The target was a DNA polymerase beta domain protein region from Fusobacteriaceae. Its binding site combined a largely hydrophobic helix face, the loop that follows it and an exposed strand, with charged residues around the edge.

Target sequence: MINLRKINLLRDKLQILYNAERVYVFGSYAWGEPTEDSDLDILVISNKFKELSLGKRIAKATDILFDLDFPVDLVVETSEEFNLSKNTRGSLESYVDSKGVVLHG

Starting nanobody (VHH): QVQLVESGGGLAKPGGSLRLSCVATGTLSRRNFMGWYRQAPGKDRELVAEIVTGRAALYADSVKGRFTISRDDAKNAVYLQMSDLKSEDTAVYYCNILDFRYPGSKPVVDEYWGQGTRVTVSS

Computed backbone of the complex, before any changes:
Amino acid sequence: MINLRKINLLRDKLQILYNAERVYVFGSYAWGEPTEDSDLDILVISNKFKELSLGKRIAKATDILFDLDFPVDLVVETSEEFNLSKNTRGSLESYVDSKGVVLHG
Amino acid sequence: QVQLVESGGGLAKPGGSLRLSCVATGTLSRRNFMGWYRQAPGKDRELVAEIVTGRAALYADSVKGRFTISRDDAKNAVYLQMSDLKSEDTAVYYCNILDFRYPGSKPVVDEYWGQGTRVTVSS
């Protein structure tokens, strides 16, 4: 089980790396029942690296994630991408907007 | 080792259409990002489109509304439907896959590129 101190340290590192506007927890740690095998699901809103593909934005965090002793599932979107997608019924972004836990922003 | 094979390039007239295909050989993890890049002569390679399962596709502004990316996970394939082609779309198009693996819960990112397929749009 991932404790709050570890989550807050991760949030701080991601905020610095991405110059983040907002950081959410979503998925089981936000609105479900996490197990020992559950990933920590994080969505970062940031306009840094907006010229890169979604995968390459996430790859920027590889060193941060490598040093963790728990698995993290990271999503990185711009403000525009998030706001557009949250208007789609059933989208991840709509659930994150309504039920996500704000760690930063 | 994953290898990517592109096909579907060629010559088109302005306003025409082409469909690019890319098939990956080998095994990909469940978390992968498939995309298309292009490189015109004398220019840097640029992202055209990217898709990951369960998410809206990302497109370069220059191709929004004209190009559609899709994937077929059963075939390990990614496609680019190009419509309303313009001379500015002339480039070598490259398939790209980022494969996120988690051996021992540690992330490893493997990046694969195809050999490229040429698209020429001329009047």

Numbering ran sequentially along each chain, with no antibody scheme. All structures were predicted, and each effect came from comparing modelled interfaces rather than from measurement.

At the start, the binder's Phe33 (CDR1), Leu98 and Phe100 (both CDR3) gathered around target Gly55, while CDR3 residues Lys106 and Pro107 lay near target Phe66. Binder Glu50 (CDR2) hydrogen-bonded to target Ser53 and the adjacent backbone, and binder Arg31, Arg55 and Glu111 formed salt bridges.

The first mutant, F33L/Y102K, ranked far lower than the starting design. Binder Phe33 had covered target Leu54, Gly55 and Ile58, while Tyr102 in CDR3 only grazed target Val72. The mutant could not be placed reliably. Leucine may have covered the helix less well than a flat ring, but the lysine could also have been responsible.

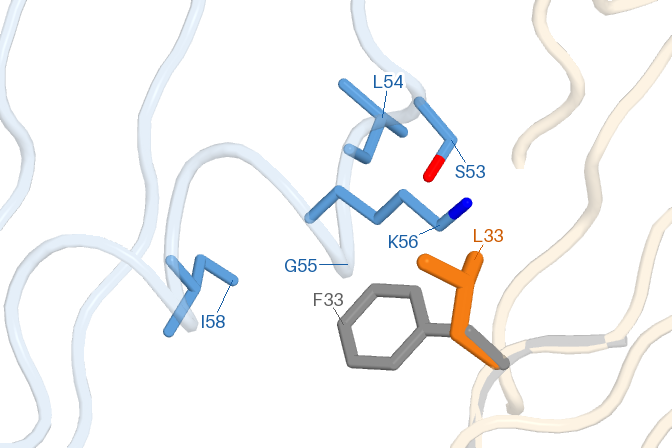
F33L overlaid on the earlier pose near target Leu54, Gly55 and Ile58, with the old side chain gray, the new one orange and target residues blue. Each close-up shows one of several predicted models, with close polar atoms joined by dashes; the text follows the consensus of the predictions, so the two can differ.

K106G/P107L was computed to be favorable and became the current lead. Binder Lys106 had hydrogen-bonded to the backbone of target Phe66 and Leu68, which glycine merely brushed. Leu107 kept proline's packing against target Leu65 and added a backbone-to-backbone hydrogen bond with it. Replacing proline frees a backbone NH and glycine permits unusual turns, so the loop plausibly fitted the helix end better.

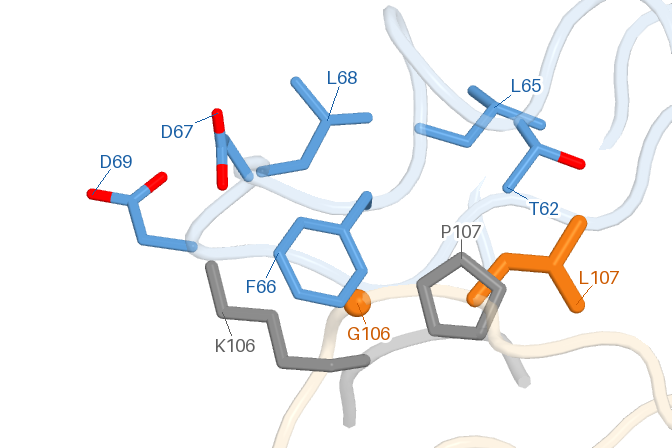
K106G and P107L beside target Leu65, Phe66 and Leu68.

F33Y/V109L ranked about level with the current lead and was not kept. Binder Tyr33 made the same contacts as phenylalanine, and Leu109 in CDR3 rested on target Ala59, which valine had hardly reached. Binder Arg31 gained a salt bridge to target Asp39 but lost a hydrogen bond to the Leu74 backbone, so gains and losses may have cancelled.

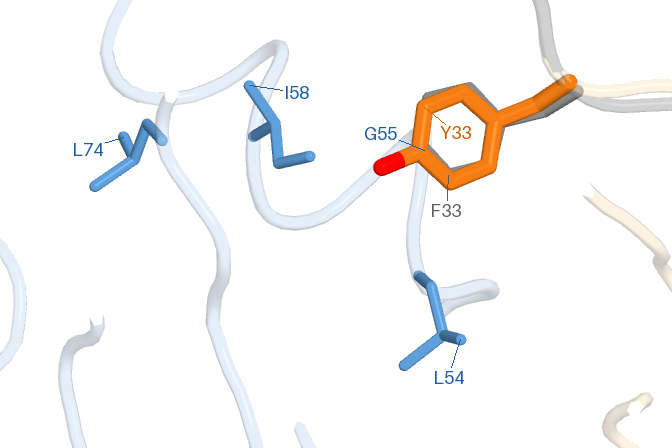
F33Y next to target Leu54, Gly55 and Ile58.

R55G/G106P came out strongly unfavorable. In CDR2, binder Arg55 had paired with target Glu77 and Glu93 and leaned on Leu92, none of which glycine could replicate. Proline also stiffened CDR3 near target Phe66. No dependable pose emerged, and either change might explain that.

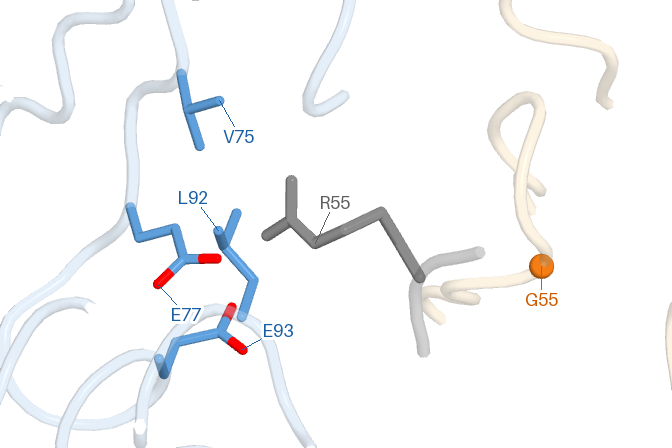
R55G overlaid on the earlier pose, with target Glu77, Leu92 and Glu93.

With G106S/L107I, the design ranked lower. Binder Ser106 touched target Phe66 and hydrogen-bonded to its backbone, improving on glycine's faint contact. However, Ile107 packed against target Leu65 without leucine's backbone bond, and binder Tyr102 lost its bond to the target Val72 backbone. Those bonds may have mattered more than the new one.

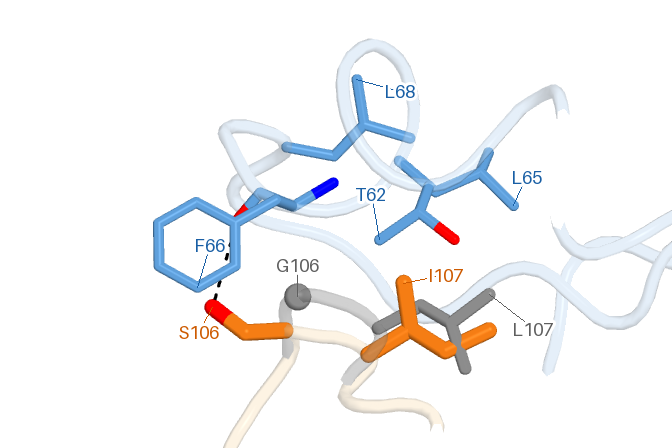
G106S and L107I near target Leu65, Phe66 and Leu68.

L107V/V108P was computed to be unfavorable. Binder Val107 lost both the packing and the hydrogen bond to target Leu65, and Pro108 gave up valine's contact with target Phe66. A shorter side chain followed by a rigid proline probably drew this stretch of CDR3 off the surface.

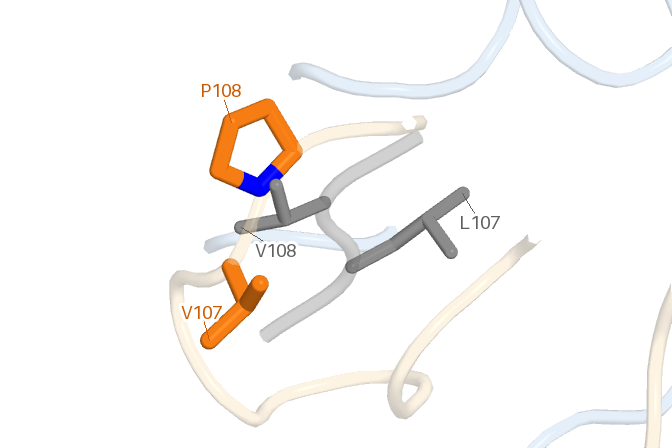
L107V and V108P, with the old binder overlaid on the new pose and no target residue near enough to draw.

F100Y/E111H fell far below the current lead. Binder Phe100 had sat against target Gly55 and Ile58, and Glu111 had formed a salt bridge with target Lys56. The mutant had no trustworthy pose, but chemically it added a hydroxyl at a nonpolar contact and removed the charge that complemented the lysine.

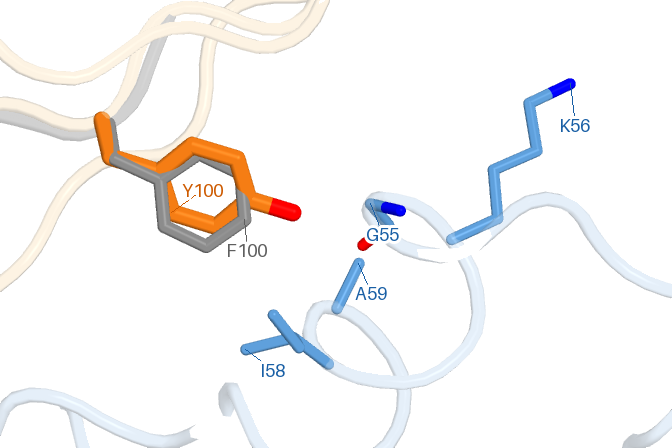
F100Y overlaid on the earlier pose beside target Gly55, Lys56, Ile58 and Ala59.

For R31W/L58V/S105F, the computed effect was very unfavorable. Binder Arg31 had engaged target Asp73 by charge and the Leu74 backbone by a hydrogen bond, whereas tryptophan only skimmed Asp73. Binder Val58 in CDR2 lost leucine's contact with target Ser53, and Phe105 met the same target residues as serine, Asp69 to Pro71. Losing the arginine was a plausible cause, though it was not isolated.

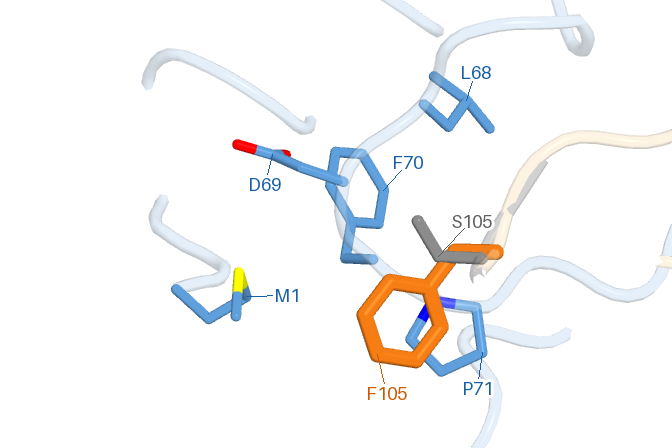
S105F alongside target Asp69, Phe70 and Pro71.

F33Y/A56P/L107F ranked higher and took over as the current lead. Binder Tyr33 preserved the ring's helix contacts, and position 56 in CDR2 made no lasting contact as either alanine or proline. Binder Phe107 gave up the backbone bond but spanned target Thr62 and Leu65, while Tyr102 settled against target Val72. Broader packing or a stiffer CDR2 may have helped.

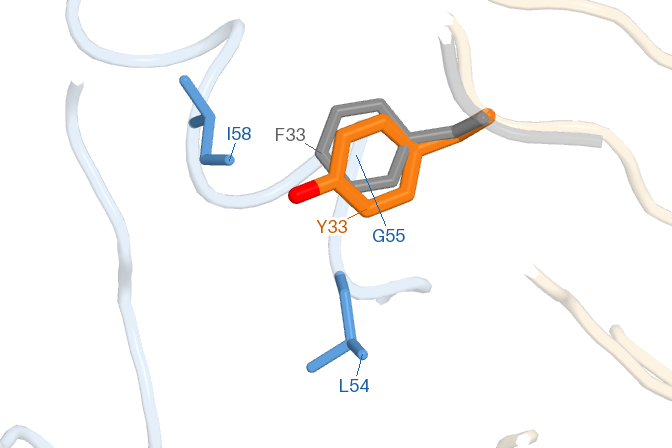
F33Y against target Leu54, Gly55 and Ile58.

Next, Y102F/G106N/F107W proved unfavorable in the calculation. Binder Trp107 reached target Ile58, Leu65 and Val72, bonding to the Val72 backbone, and Asn106 touched target Phe66. But binder Phe102, lacking the hydroxyl, lost tyrosine's hydrogen bonds to target Val72 and Asp73 and rested on Pro71 instead. The extra bulk apparently did not make up for this.

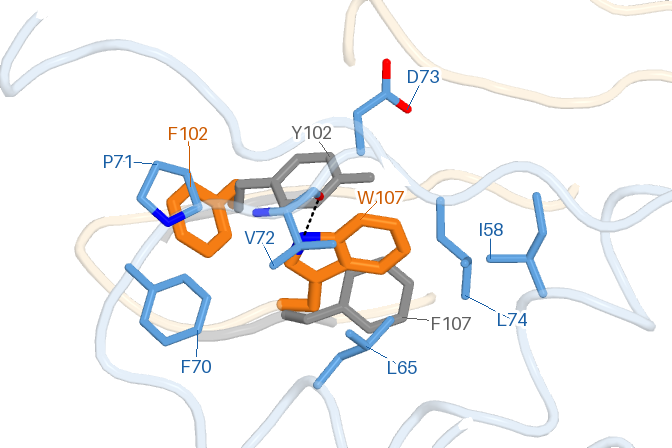
Y102F and F107W among target Ile58, Leu65, Pro71, Val72 and Asp73.

S105G/F107L was computed to be favorable, making it the current lead. Binder Leu107 gave up target Thr62 but restored the backbone bond to Leu65. Position 105 touched the target only lightly before and after, yet neighboring Gly106 gained a backbone-to-backbone bond with target Leu68. Consecutive glycines may have let the binder's main chain follow the target loop more closely.

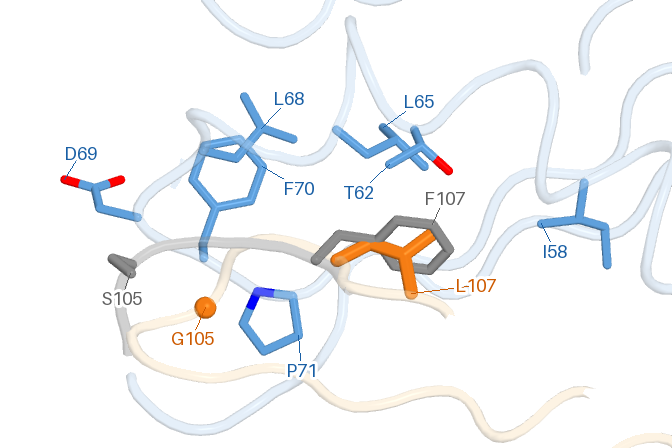
S105G and F107L near target Thr62, Leu65 and the Leu68 to Pro71 loop.

The reversions Y33F/G105S ranked lower. Binder position 33 kept its contacts, and Ser105 lay more firmly against target Asp69 to Pro71 than glycine had. However, binder Gly106 lost its bond to target Leu68, and Val108 left target Phe66. This suggested that glycine at 105 served the loop's shape, although an effect of Tyr33 could not be excluded.

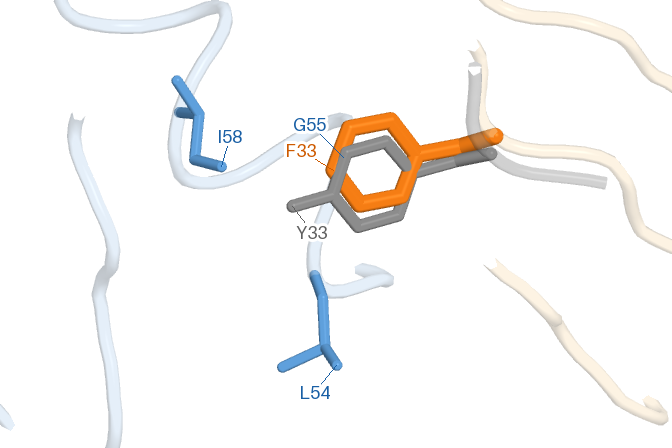
Y33F beside target Leu54, Gly55 and Ile58.

A large drop in rank followed L58V/F100Y. Binder Val58 still touched target Leu54, as leucine had. Binder Tyr100 stayed on target Ile58 but traded packing on Gly55 for a hydrogen bond to its backbone, and binder Arg31 lost its bond to target Leu74. The hydroxyl may have disturbed a close fit, but these modest shifts did not fully explain the drop.

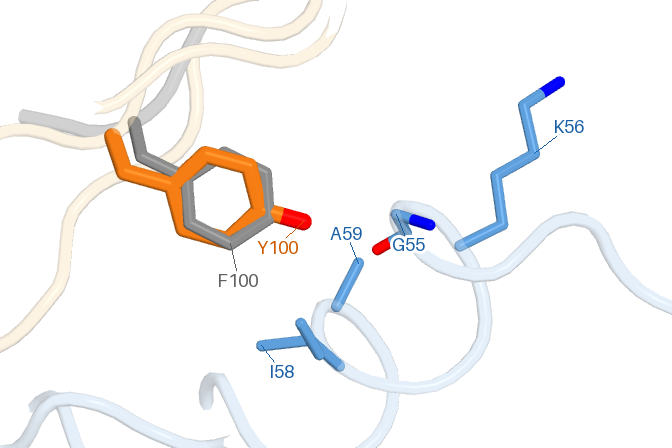
F100Y facing target Gly55 and Ile58.

L98F/F100Y was computed to be highly unfavorable. Binder Leu98 had fitted against target Gly55 and Lys56, with Phe100 next to it on Gly55 and Ile58. The mutant yielded no credible placement, perhaps because enlarging both residues crowded the helix.

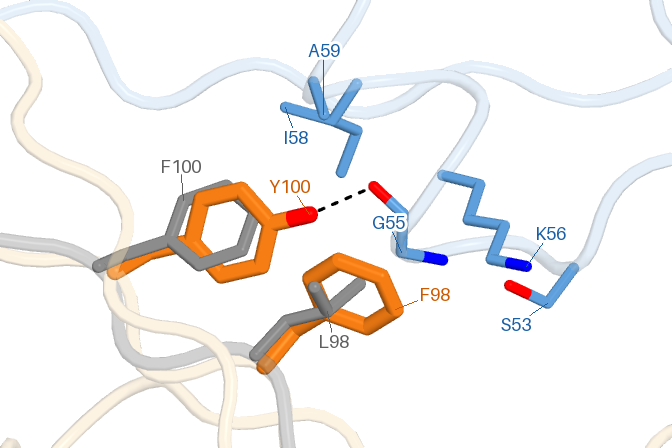
L98F and F100Y overlaid on the earlier pose near target Gly55, Lys56 and Ile58.

G106R/L107Y ranked much lower than the current lead. Binder Arg106 and Tyr107 lay against target Phe66 and Leu65 respectively, but the backbone bonds to Leu68 and Leu65 were gone. Side-chain contact again seemed a poor substitute for main-chain pairing.

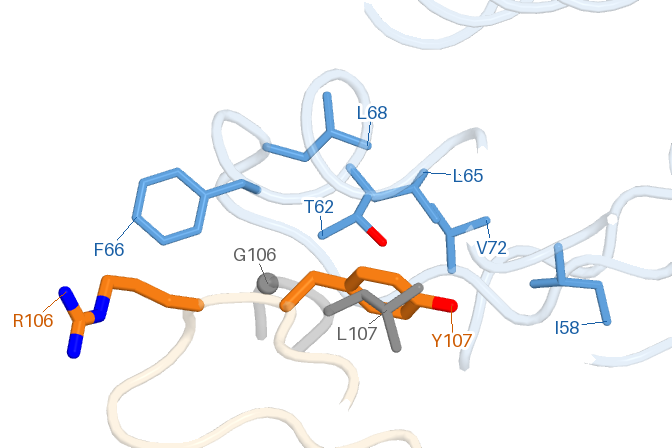
G106R and L107Y near target Leu65, Phe66 and Leu68.

L58F/L98Y had a strongly unfavorable computed effect. Binder Phe58 lost leucine's hold on target Leu54. Binder Tyr98 still contacted target Gly55 and Lys56, but the salt bridge from binder Glu111 to Lys56 disappeared, possibly displaced by the larger ring.

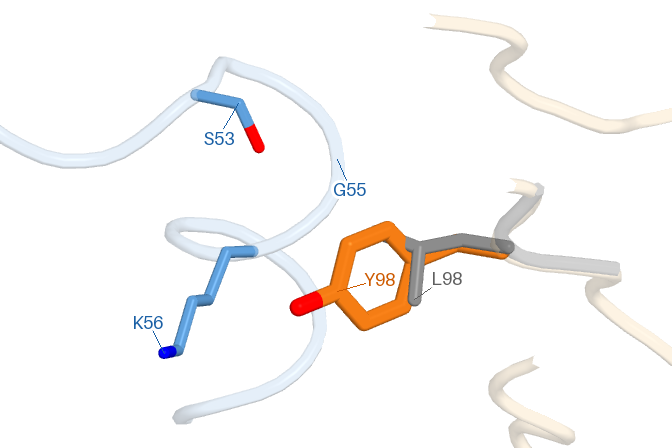
L98Y beside target Ser53, Gly55 and Lys56.

The best design overall was the lead reached with S105G/F107L, which carried F33Y/A56P/S105G/K106G/P107L relative to the start. It ranked far higher than the starting nanobody and had a confidently predicted interface.

Final sequence: QVQLVESGGGLAKPGGSLRLSCVATGTLSRRNYMGWYRQAPGKDRELVAEIVTGRPALYADSVKGRFTISRDDAKNAVYLQMSDLKSEDTAVYYCNILDFRYPGGGLVVDEYWGQGTRVTVSS

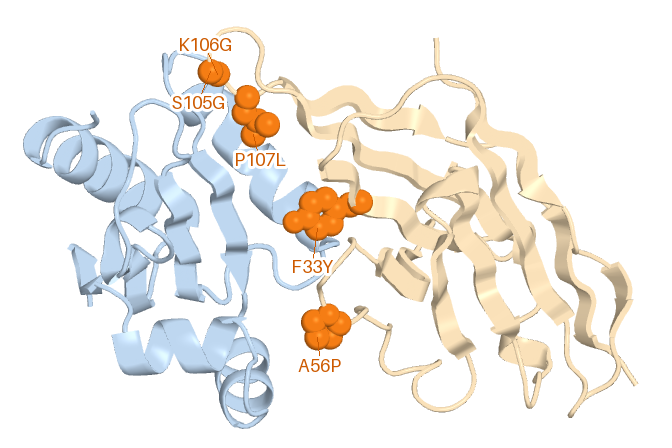
The whole final complex, with the target pale blue, the binder pale orange and side chains differing from the start as orange spheres.

The predictions favored a snug hydrophobic cover over target Leu54 to Ile58, with an aromatic ring at binder position 33, leucines at 58 and 98, and phenylalanine at 100. Around it, the best design kept binder Arg31 for target Asp73, Arg55 for Glu77 and Glu93, Glu111 for Lys56, and Tyr102 for the Val72 backbone. Binder Glu50 also stayed on target Ser53, though it was never varied. At target Leu65 to Leu68, the models preferred backbone pairing through binder Gly106 and Leu107, flanked by Gly105 and Val108.

The predictions argued against removing those charges, or placing tyrosine at binder position 100, aromatics at 98, beta-branched residues at 107 or any side chain at 106. Because every mutant combined changes, these preferences remained inferences rather than isolated effects.